A binder for this protein faces a problem of mixed chemistry. The target, cytochrome c oxidase Cbb3 from Flavobacteriaceae (possibly just one domain of it), combines oily stretches with others rich in charge. Nonpolar surface gains from being hidden from water, whereas a charged group is costly to bury without a partner.

Target sequence: MKIKINWGWAMVIAMAAFMTFILQYVYRTLADDTLEHHLVSEDYYKDELYYQHEIDKMNNASKLKENLVVERGDEGMQVTFPSDMEQSKITGIVYFQRPSDNRIDFKKEIVLDKNTMLVVDDKLINGRWNVKVDWKYDDQEYMFKKNLFY

Starting binder: NPPPHFSPAKMRALFALAIKALSLLPRLRRVVERRRRRGPSEEDDREIARIVAEILSTLIEMIRTFFQ

Predicted structure:
Amino acid sequence: MKIKINWGWAMVIAMAAFMTFILQYVYRTLADDTLEHHLVSEDYYKDELYYQHEIDKMNNASKLKENLVVERGDEGMQVTFPSDMEQSKITGIVYFQRPSDNRIDFKKEIVLDKNTMLVVDDKLINGRWNVKVDWKYDDQEYMFKKNLFY
Amino acid sequence: NPPPHFSPAKMRALFALAIKALSLLPRLRRVVERRRRRGPSEEDDREIARIVAEILSTLIEMIRTFFQ
């Protein structure tokens, strides 16, 4: 049996190959816990340990009697740390992530006055923000995440 | 070989859709990696779903355009 091939059929094959490439890329991106990272396992291993470390930090924060508060202030975003933590021993970074436009994501080092940090930045425009606070106190690491409107 | 029944406008449309699909791949990768670093987030999950839906929609439109 002979298969009749023409330019239309060739273009169908080319299109199918392109779509298969796109779909495989999407699949690998969503599921990439495996393998080729295993061959350069140090980078993969660090990424997996880093995610576990974040979960541990959030668990540490959930055990606090008084947790961190993030709220909209008149002049910017106000981050208040627990009053029982000495501000001179608090170090870390506050990350601001814009779900709709990651080009304006930014971060600020934690600088406190009365256990409170006021974040003012030209990138902090009105809208929804994911706020992630990653801090260390007394050799313990903590993480707080909140989605809010600014 | 028979000539393709594709106008220059159709070929430009297919090319534009292909470029759009390709440009969405780095955006998907960035959000997925951000989700891995920061932990699960409802906003990241919605953005991932939105990007995947846009990729699939673009591929479907390529099929429609190809067979018009």
């Amino acid at each position: 049996m002979k298969i009749k091939i023409n330019w239309g059929w060739a273009m169908v094959i080319a299109m199918a190959a392109f779509m298969t490439f796109i779909l495989q890329y999407v699949y690998r991106t969503l599921a990439d816990d495996t393998l080729e990272h295993h061959l350069v396992s140090e980078d993969y291993y660090k990424d997996e340990l880093y995610y576990q470390h974040e979960i541990d930090k959030m668990n540490n924060a959930s055990k606090l009697k008084e947790n961190l508060v993030v709220e909209r202030g008149d002049e910017g975003m106000q981050v208040t740390f627990p009053s029982d933590m000495e501000q001179s021993k608090i170090t870390g970074i506050v990350y601001f992530q814009r779900p709709s436009d990651n080009r304006i994501d930014f971060k600020k080092e934690i600088v406190l006055d009365k256990n409170t940090m006021l974040v003012v930045d030209d990138k902090l425009i009105n809208g929804r923000w994911n706020v992630k606070v990653d801090w260390k106190y007394d050799d313990q690491e903590y993480m707080f995440k909140k989605n809010l409107f600014y | 070989n028979p000539p393709p029944h594709f106008s220059p406008a159709k070929m430009r449309a297919l090319f534009a859709l292909a470029i759009k699909a390709l440009s969405l791949l780095p955006r998907l990768r960035r959000v997925v990696e951000r989700r891995r670093r920061r932990g699960p987030s409802e906003e990241d999950d919605r953005e991932i779903a939105r990007i995947v839906a846009e990729i699939l929609s673009t591929l479907i439109e390529m099929i429609r355009t190809f067979f018009q």

The binder has 68 residues: an N-terminal loop, then two helices joined by a short loop. Every structure and outcome here is a model's prediction, untested by experiment. Each variant is compared with the baseline, the best design so far, and its changes carry forward only if it wins. The first baseline is the starting binder, which the model cannot place reliably on the target. Changed residues always belong to the binder; target residues are marked as such.

Q: Could aspartate in place of Arg37, tryptophan in place of Arg38 and methionine in place of Phe66 boost binding?

A: No, predicted binding falls. The end of the first helix loses positive charge and the second helix loses an aromatic ring, but neither design docks convincingly, so no contact explains the result.

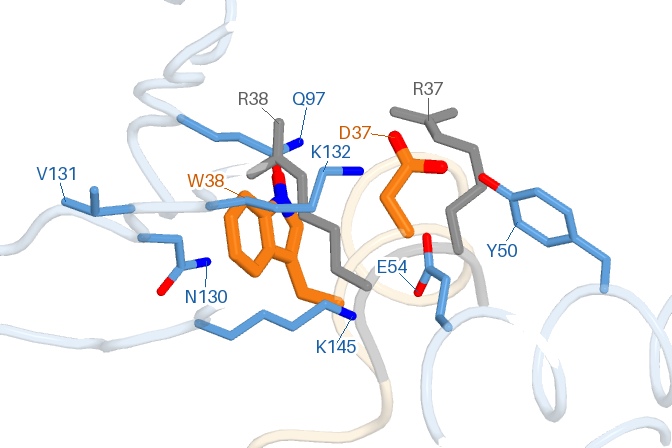
Asp37 and Trp38 with target Gln97, Lys132 and Lys145, old side chains in gray, new ones in orange and target residues in blue. Only one of the repeated predictions is pictured each time, with dashes for its possible hydrogen bonds; the text counts only contacts that most of the models share.

Q: Does the variant with only aspartate in place of Arg37 and tryptophan in place of Arg38 lose affinity?

A: Yes, predicted affinity is lost. This first-helix pair fares worse even with Phe66 intact, and its placement remains uncertain.

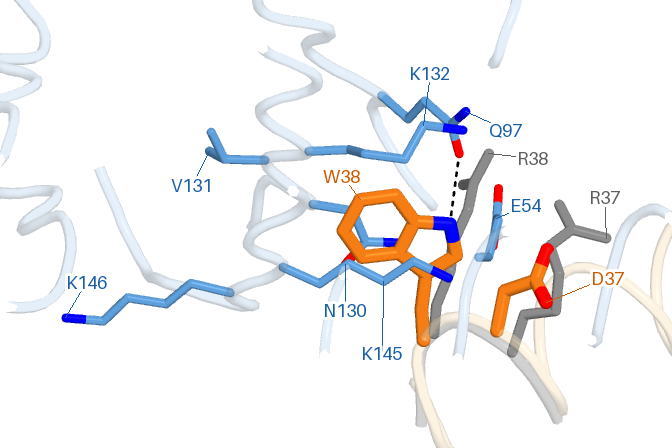
Asp37 and Trp38 with target Gln97, Asn130 and Lys132, the old binder overlaid on the new pose.

Q: Is binding worse or better with phenylalanine in place of Glu47 and tyrosine in place of Leu59?

A: Worse, by prediction. Two rings join the second helix without settling the binder anywhere, so there are no dependable contacts to interpret.

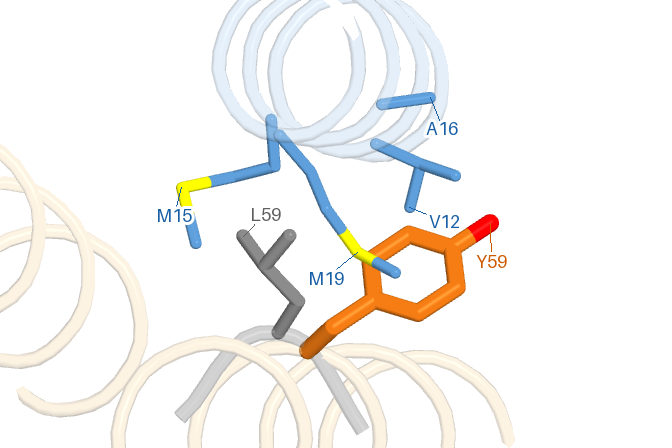
Tyr59 with target Val12, Met15 and Met19, the old binder overlaid on the new pose.

Q: Does a variant with valine in place of Leu28, phenylalanine in place of Leu59 and leucine in place of Met62 outperform the baseline?

A: No, it is predicted to underperform. These changes reshape nonpolar side chains on both helices, but the docking is still too uncertain to say why they lose.

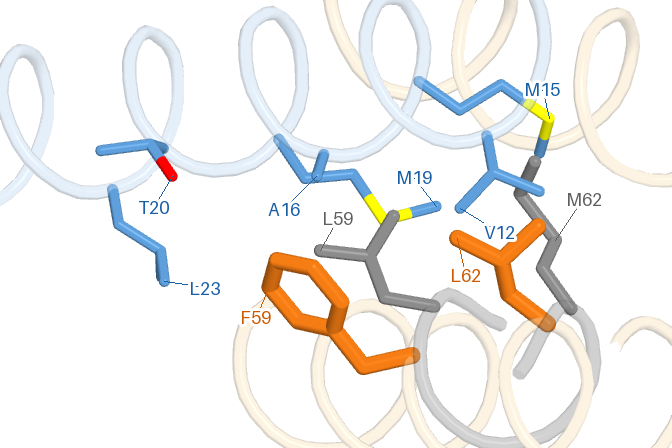
Phe59 and Leu62 with target Met15, Met19 and Leu23, the old binder overlaid on the new pose.

Q: With tryptophan in place of Arg38, tyrosine in place of Asp44 and alanine in place of Ser57, does the binder attach better?

A: Yes, it is expected to attach better, and this becomes the baseline. A credible pose emerges, with Trp38 resting against target Gln97; Tyr44 and Ala57, in the second helix, make no lasting target contact. A flat ring suits a glutamine's planar amide, but Trp38 also appeared in two losing variants, so the credit belongs to the combination.

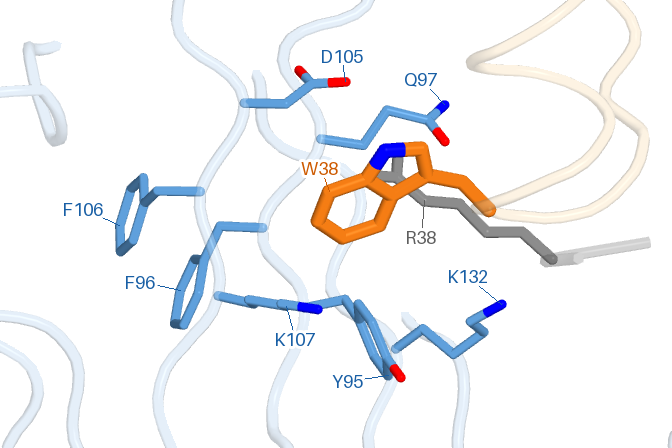
Trp38 with target Tyr95, Phe96 and Gln97.

Q: Could tryptophan in place of Ala18, glutamine in place of Val32 and tyrosine in place of Glu43 strengthen binding?

A: No, computed binding weakens. In the baseline, Ala18 and Val32 of the first helix touch target Phe18 and Thr29, and Glu43 of the second touches target Pro99. All three grow and the pose becomes unreliable, perhaps through crowding.

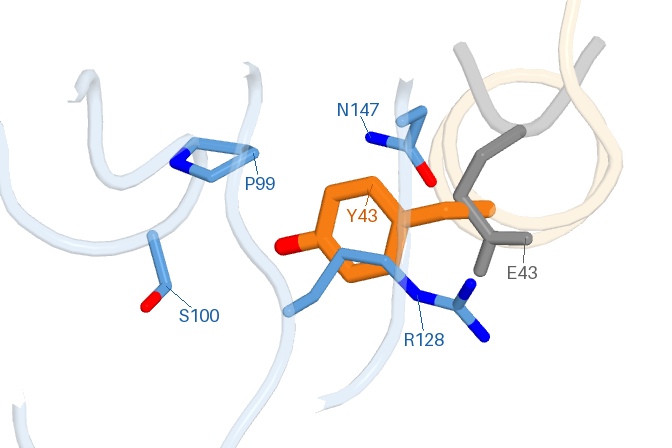
Tyr43 with target Pro99, Ser100 and Arg128.

Q: Is affinity lost with methionine in place of Phe6 and asparagine in place of Met11?

A: Yes, the predicted loss is large. Phe6, in the N-terminal loop, lay against target Gly8 and Met11, and the binder's own Met11 also met target Met11. The variant has no dependable placement. Removing a ring and adding a polar amide probably spoils this oily patch.

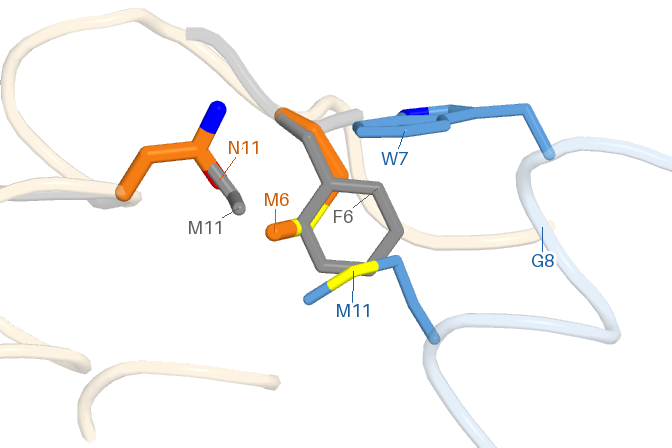
Met6 and Asn11 with target Trp7, Gly8 and Met11, the variant overlaid on the earlier pose.

Q: Is binding worse or better with methionine in place of Leu25 and asparagine in place of Tyr44?

A: Worse, in the model, which no longer settles on a pose. Leu25, in the first helix, nestled against target Ile22 and Tyr25, while Tyr44 had no regular partner. A more flexible methionine may fit less snugly, though the two changes cannot be separated.

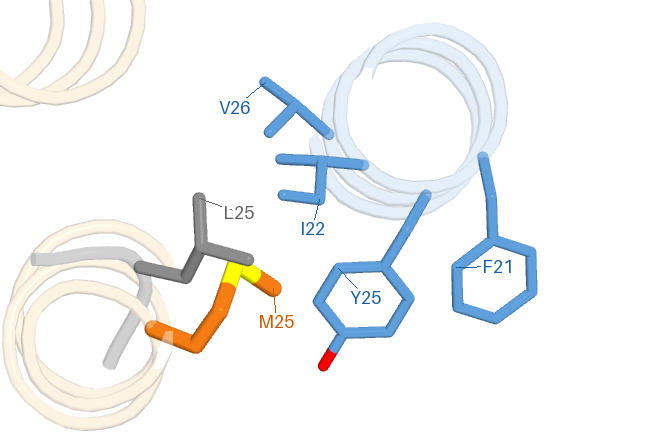
Met25 with target Phe21, Ile22 and Tyr25.

Q: Does a variant with aspartate in place of Arg37, isoleucine in place of Glu43 and methionine in place of Phe66 outperform the baseline?

A: Yes, it is predicted to do better, and it becomes the baseline. Arg37 only grazed target Tyr50 and Lys132, and Glu43 touched target Pro99; neither replacement keeps a stable contact. Met66 retains target Val12 and Met15 but gives up target Met11.

The pose shifts: Pro4 reaches target Val12 and Met62 reaches target Met19, while Arg34 loses its links to target Arg98, Asn102 and Asp105. Better nonpolar packing may outweigh those losses. All three changes of the first variant are now in the baseline, so context evidently matters.

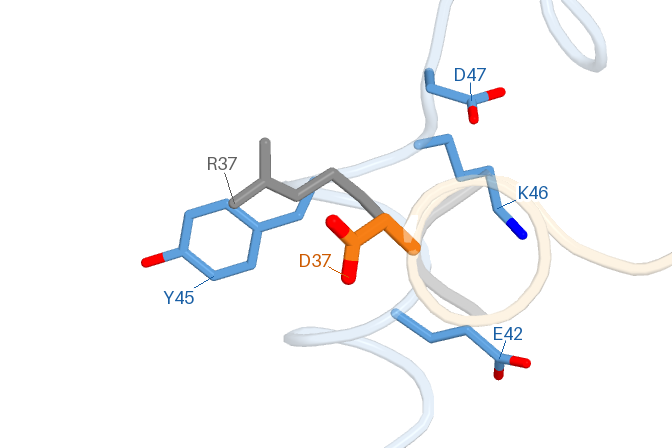
Asp37 with target Glu42, Lys46 and Asp47, the old binder overlaid on the new pose.

Q: With isoleucine in place of Ala18, arginine in place of Trp38 and serine in place of Thr58, does the binder attach better?

A: No, it is expected to attach far less well, and its position becomes uncertain. Ala18 sat against target Phe18, Trp38 skimmed target Tyr51, and Thr58 had no steady partner. A second bulky replacement for Ala18 has now accompanied a decline, hinting at limited room, though losing Trp38 may matter too.

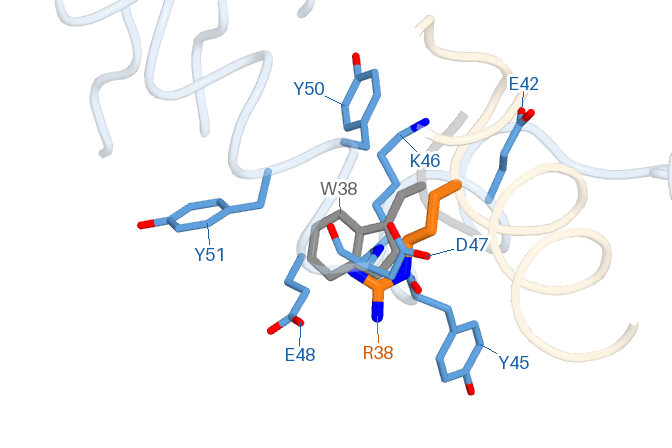
Arg38 with target Asp47, Tyr50 and Tyr51, the variant overlaid on the earlier pose.

Q: Could lysine in place of Arg29, threonine in place of Arg35 and phenylalanine in place of Ile48 boost binding?

A: No, predicted binding drops sharply, leaving no trustworthy pose. Arg29 brushed target Tyr25, Thr29 and Asp32, and Ile48 brushed target Leu30. Arg35, late in the first helix, formed a salt bridge with target Asp33. Short, neutral threonine cannot replace that pairing, which plausibly contributes.

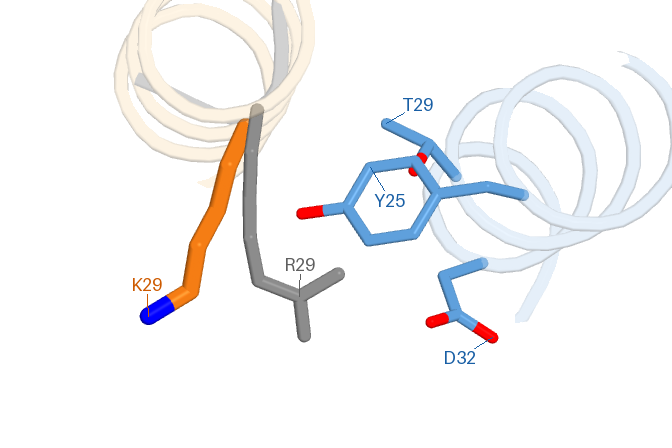
Lys29 with target Tyr25, Thr29 and Asp32, the variant overlaid on the earlier pose.

Q: Does the variant with alanine in place of Glu42 and glutamate in place of Ile43 lose affinity?

A: No, it gains a great deal of predicted affinity and becomes the baseline. Neither position, early in the second helix, holds the target before or after. Yet the pose shifts, and Arg30 now hydrogen-bonds to target Asn102 and lies against target Arg103. The effect appears indirect, and local contacts do not explain it.

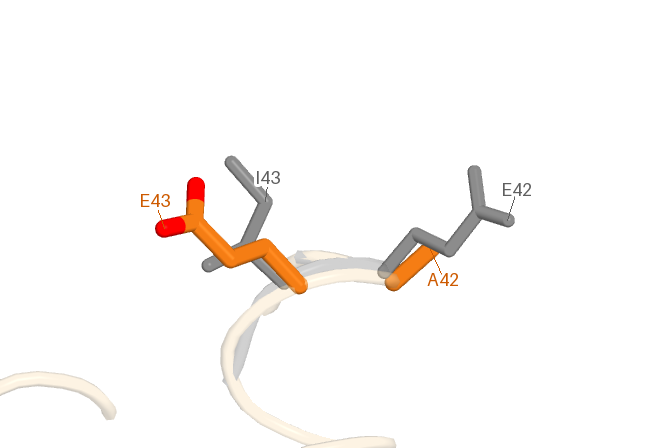
Ala42 and Glu43, the old binder overlaid on the new pose, with no target residue close enough to draw.

Q: Is binding worse or better with asparagine in place of Arg30, lysine in place of Pro40 and glutamate in place of Met62?

A: Far worse, by prediction. The shorter Asn30 hardly reaches target Asn102. Pro40, in the connecting loop, sat against target Asp47, Tyr50 and Tyr51, with a backbone hydrogen bond to the last; Lys40 keeps none of this. Met62 fitted against target Met15, Phe18 and Met19, which Glu62 merely skims, as might be expected of a charge facing oily groups. Trp38 gains a hydrogen bond to target Gln97, but not enough to compensate.

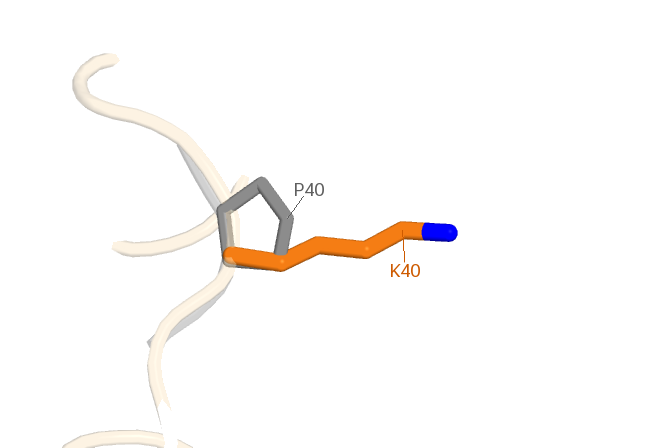
Lys40, the old binder overlaid on the new pose, with no target residue close enough to draw.

Q: Does a variant with aspartate in place of Ala21 and glutamate in place of Pro40 outperform the baseline?

A: No, it is predicted to underperform badly. Ala21, in the first helix, touched target Phe18, whereas Asp21 only grazes target Ile22. Glu40 loses proline's contacts, and Arg30 loses its hydrogen bond to target Asn102, despite new contacts for Trp38 and Tyr44. Both charges have now let go of the target at position 40, suggesting that proline's rigid, nonpolar ring suits the target's tyrosines.

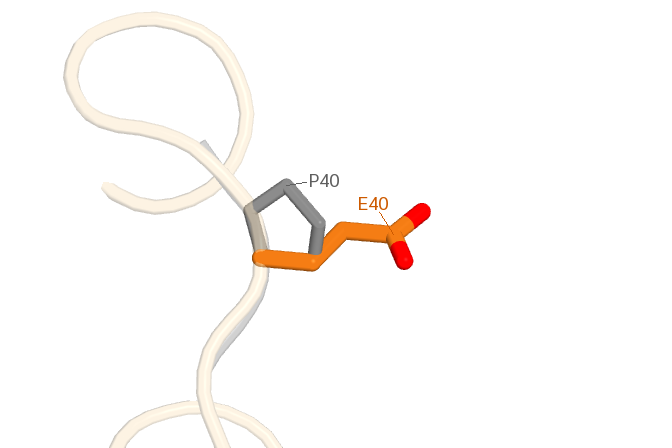
Glu40, the old binder overlaid on the new pose, with no target residue close enough to draw.

Q: With glutamine in place of Pro4, histidine in place of Arg30 and methionine in place of Leu56, does the binder attach better?

A: No, it is expected to attach much less well. Gln4 abandons the N-terminal loop's proline contacts with target Trp9 and Val12. His30 hydrogen-bonds to the backbone of target Asn102 but misses target Arg103. Met56 meets target Leu23 more fully than leucine did, which apparently cannot offset the losses.

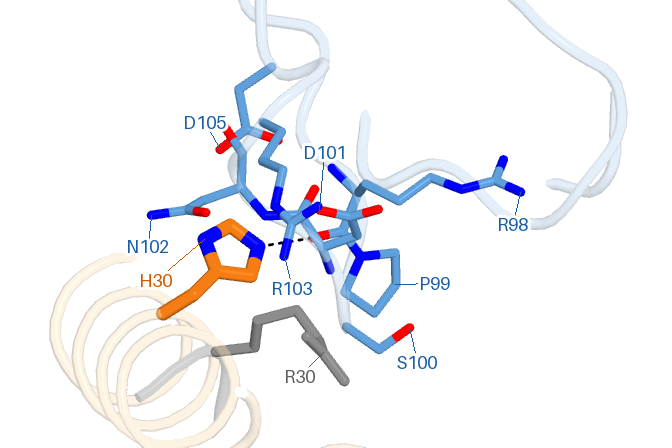
His30 with target Asn102, Arg103 and Asp105.

Q: Could serine in place of Ala18, histidine in place of Asp37 and proline in place of Trp38 strengthen binding?

A: No, computed binding weakens greatly. Small Ser18 still touches target Phe18. In the baseline's pose, however, Asp37 touches target Tyr95, forms a salt bridge with target Lys107 and makes a backbone hydrogen bond to target Lys132. Trp38 spreads over target Tyr95, Phe96, Gln97, Asn130, Val131 and Lys132. Both replacements lose their hold on these strands, probably because histidine lacks the negative charge and proline lacks the broad ring and disrupts helices.

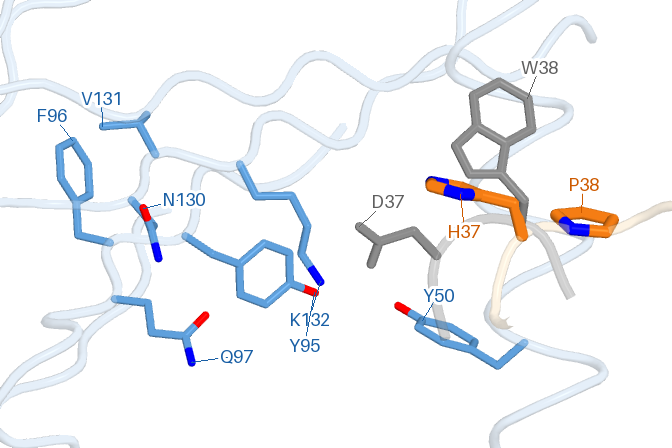
His37 and Pro38 with target Tyr95, Gln97 and Lys132.

Q: Is affinity lost with threonine in place of Leu28, lysine in place of Arg36 and glutamate in place of Asp37?

A: Yes, much predicted affinity is lost. Lys36 escapes arginine's unfavorable proximity to target Lys107 and pairs with target Asp47. Glu37 exchanges target Lys107 for salt bridges with target Lys132 and Lys145, but approaches the like-charged target Glu54. The pose shifts, moving position 28 from target Val26 and Thr29 to target Ile22 and Tyr25, and costing Pro3 and Pro4 contacts. New salt bridges seem a poor trade for the earlier alignment.

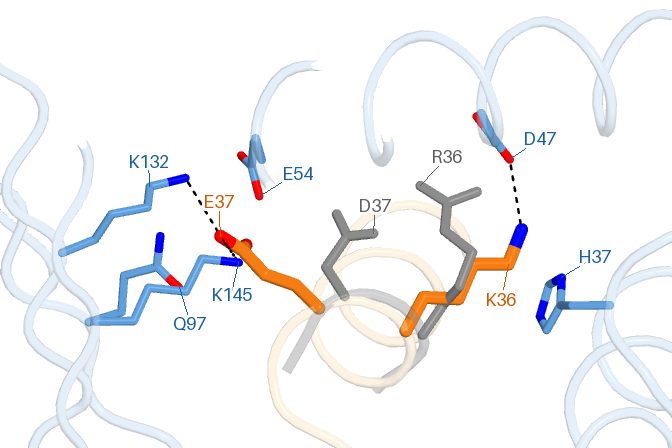
Lys36 and Glu37 with target Asp47, Glu54, Lys132 and Lys145, the old binder overlaid on the new pose.

Q: Is binding worse or better with tryptophan in place of Arg30, threonine in place of Val31 and tyrosine in place of Ile63?

A: Far worse, in the model. Trp30 lies against target Asp101 and Asn102 without arginine's hydrogen bond, and Thr31 loses valine's faint contact with target Asn102. Tyr63, in the second helix, meets target Val12 instead of target Met19. Trp38 and Tyr44 gain hydrogen bonds, but Asp37 loses its salt bridge. No replacement for Arg30 has kept contact with target Arg103, suggesting that its reach matters, though none was tried alone.

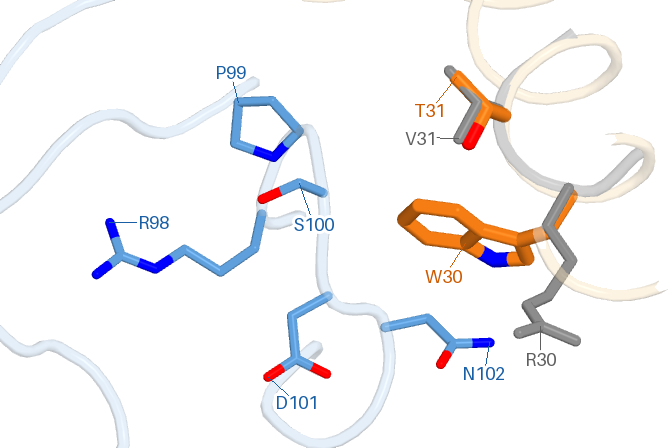
Trp30 and Thr31 with target Pro99, Asp101 and Asn102, the old binder overlaid on the new pose.

The best design overall is the variant that introduced Ala42 and restored Glu43. It differs from the start by Asp37, Trp38, Ala42, Tyr44, Ala57 and Met66, is predicted to bind far better, and has a confidently modelled interface.

Final binder: NPPPHFSPAKMRALFALAIKALSLLPRLRRVVERRRDWGPSAEYDREIARIVAEILATLIEMIRTMFQ

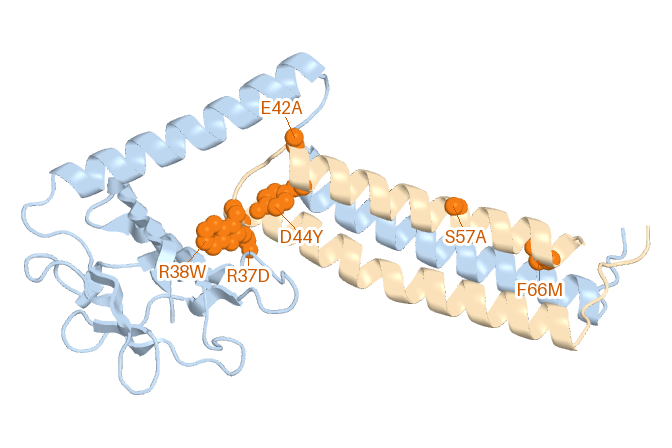
The final complex, with the target pale blue, the binder pale orange and side chains that differ from the start as orange spheres.

The predictions favor a long nonpolar face against the target's oily helical stretch. Binder Pro3, Pro4, Phe6 and Met11 cover target Gly8 through Val12. Small Ala18 and Ala21 accommodate target Phe18, while Leu22, Leu25, Leu28 and Val32 continue along toward target Thr29. From the second helix, Ile55, Leu59, Met62, Ile63, Met66 and Phe67 add packing between target Val12 and Val26.

Around the target's strands and loops, they favor specific partners: a broad ring at binder position 38, a short acid at 37 for target Lys107, and proline at 40 against target Tyr50 and Tyr51. Arginines at 30, 34 and 35 engage target Asn102, Asp105 and Asp33 respectively, and Tyr44 hydrogen-bonds to target Gln97.

They disfavor charged or polar groups on the oily face, bulk at position 18, loss of Pro4 or Pro40, and new salt bridges that come with a displaced pose. Because the changes always came in groups, these preferences are inferences, best applied with the whole interface in view.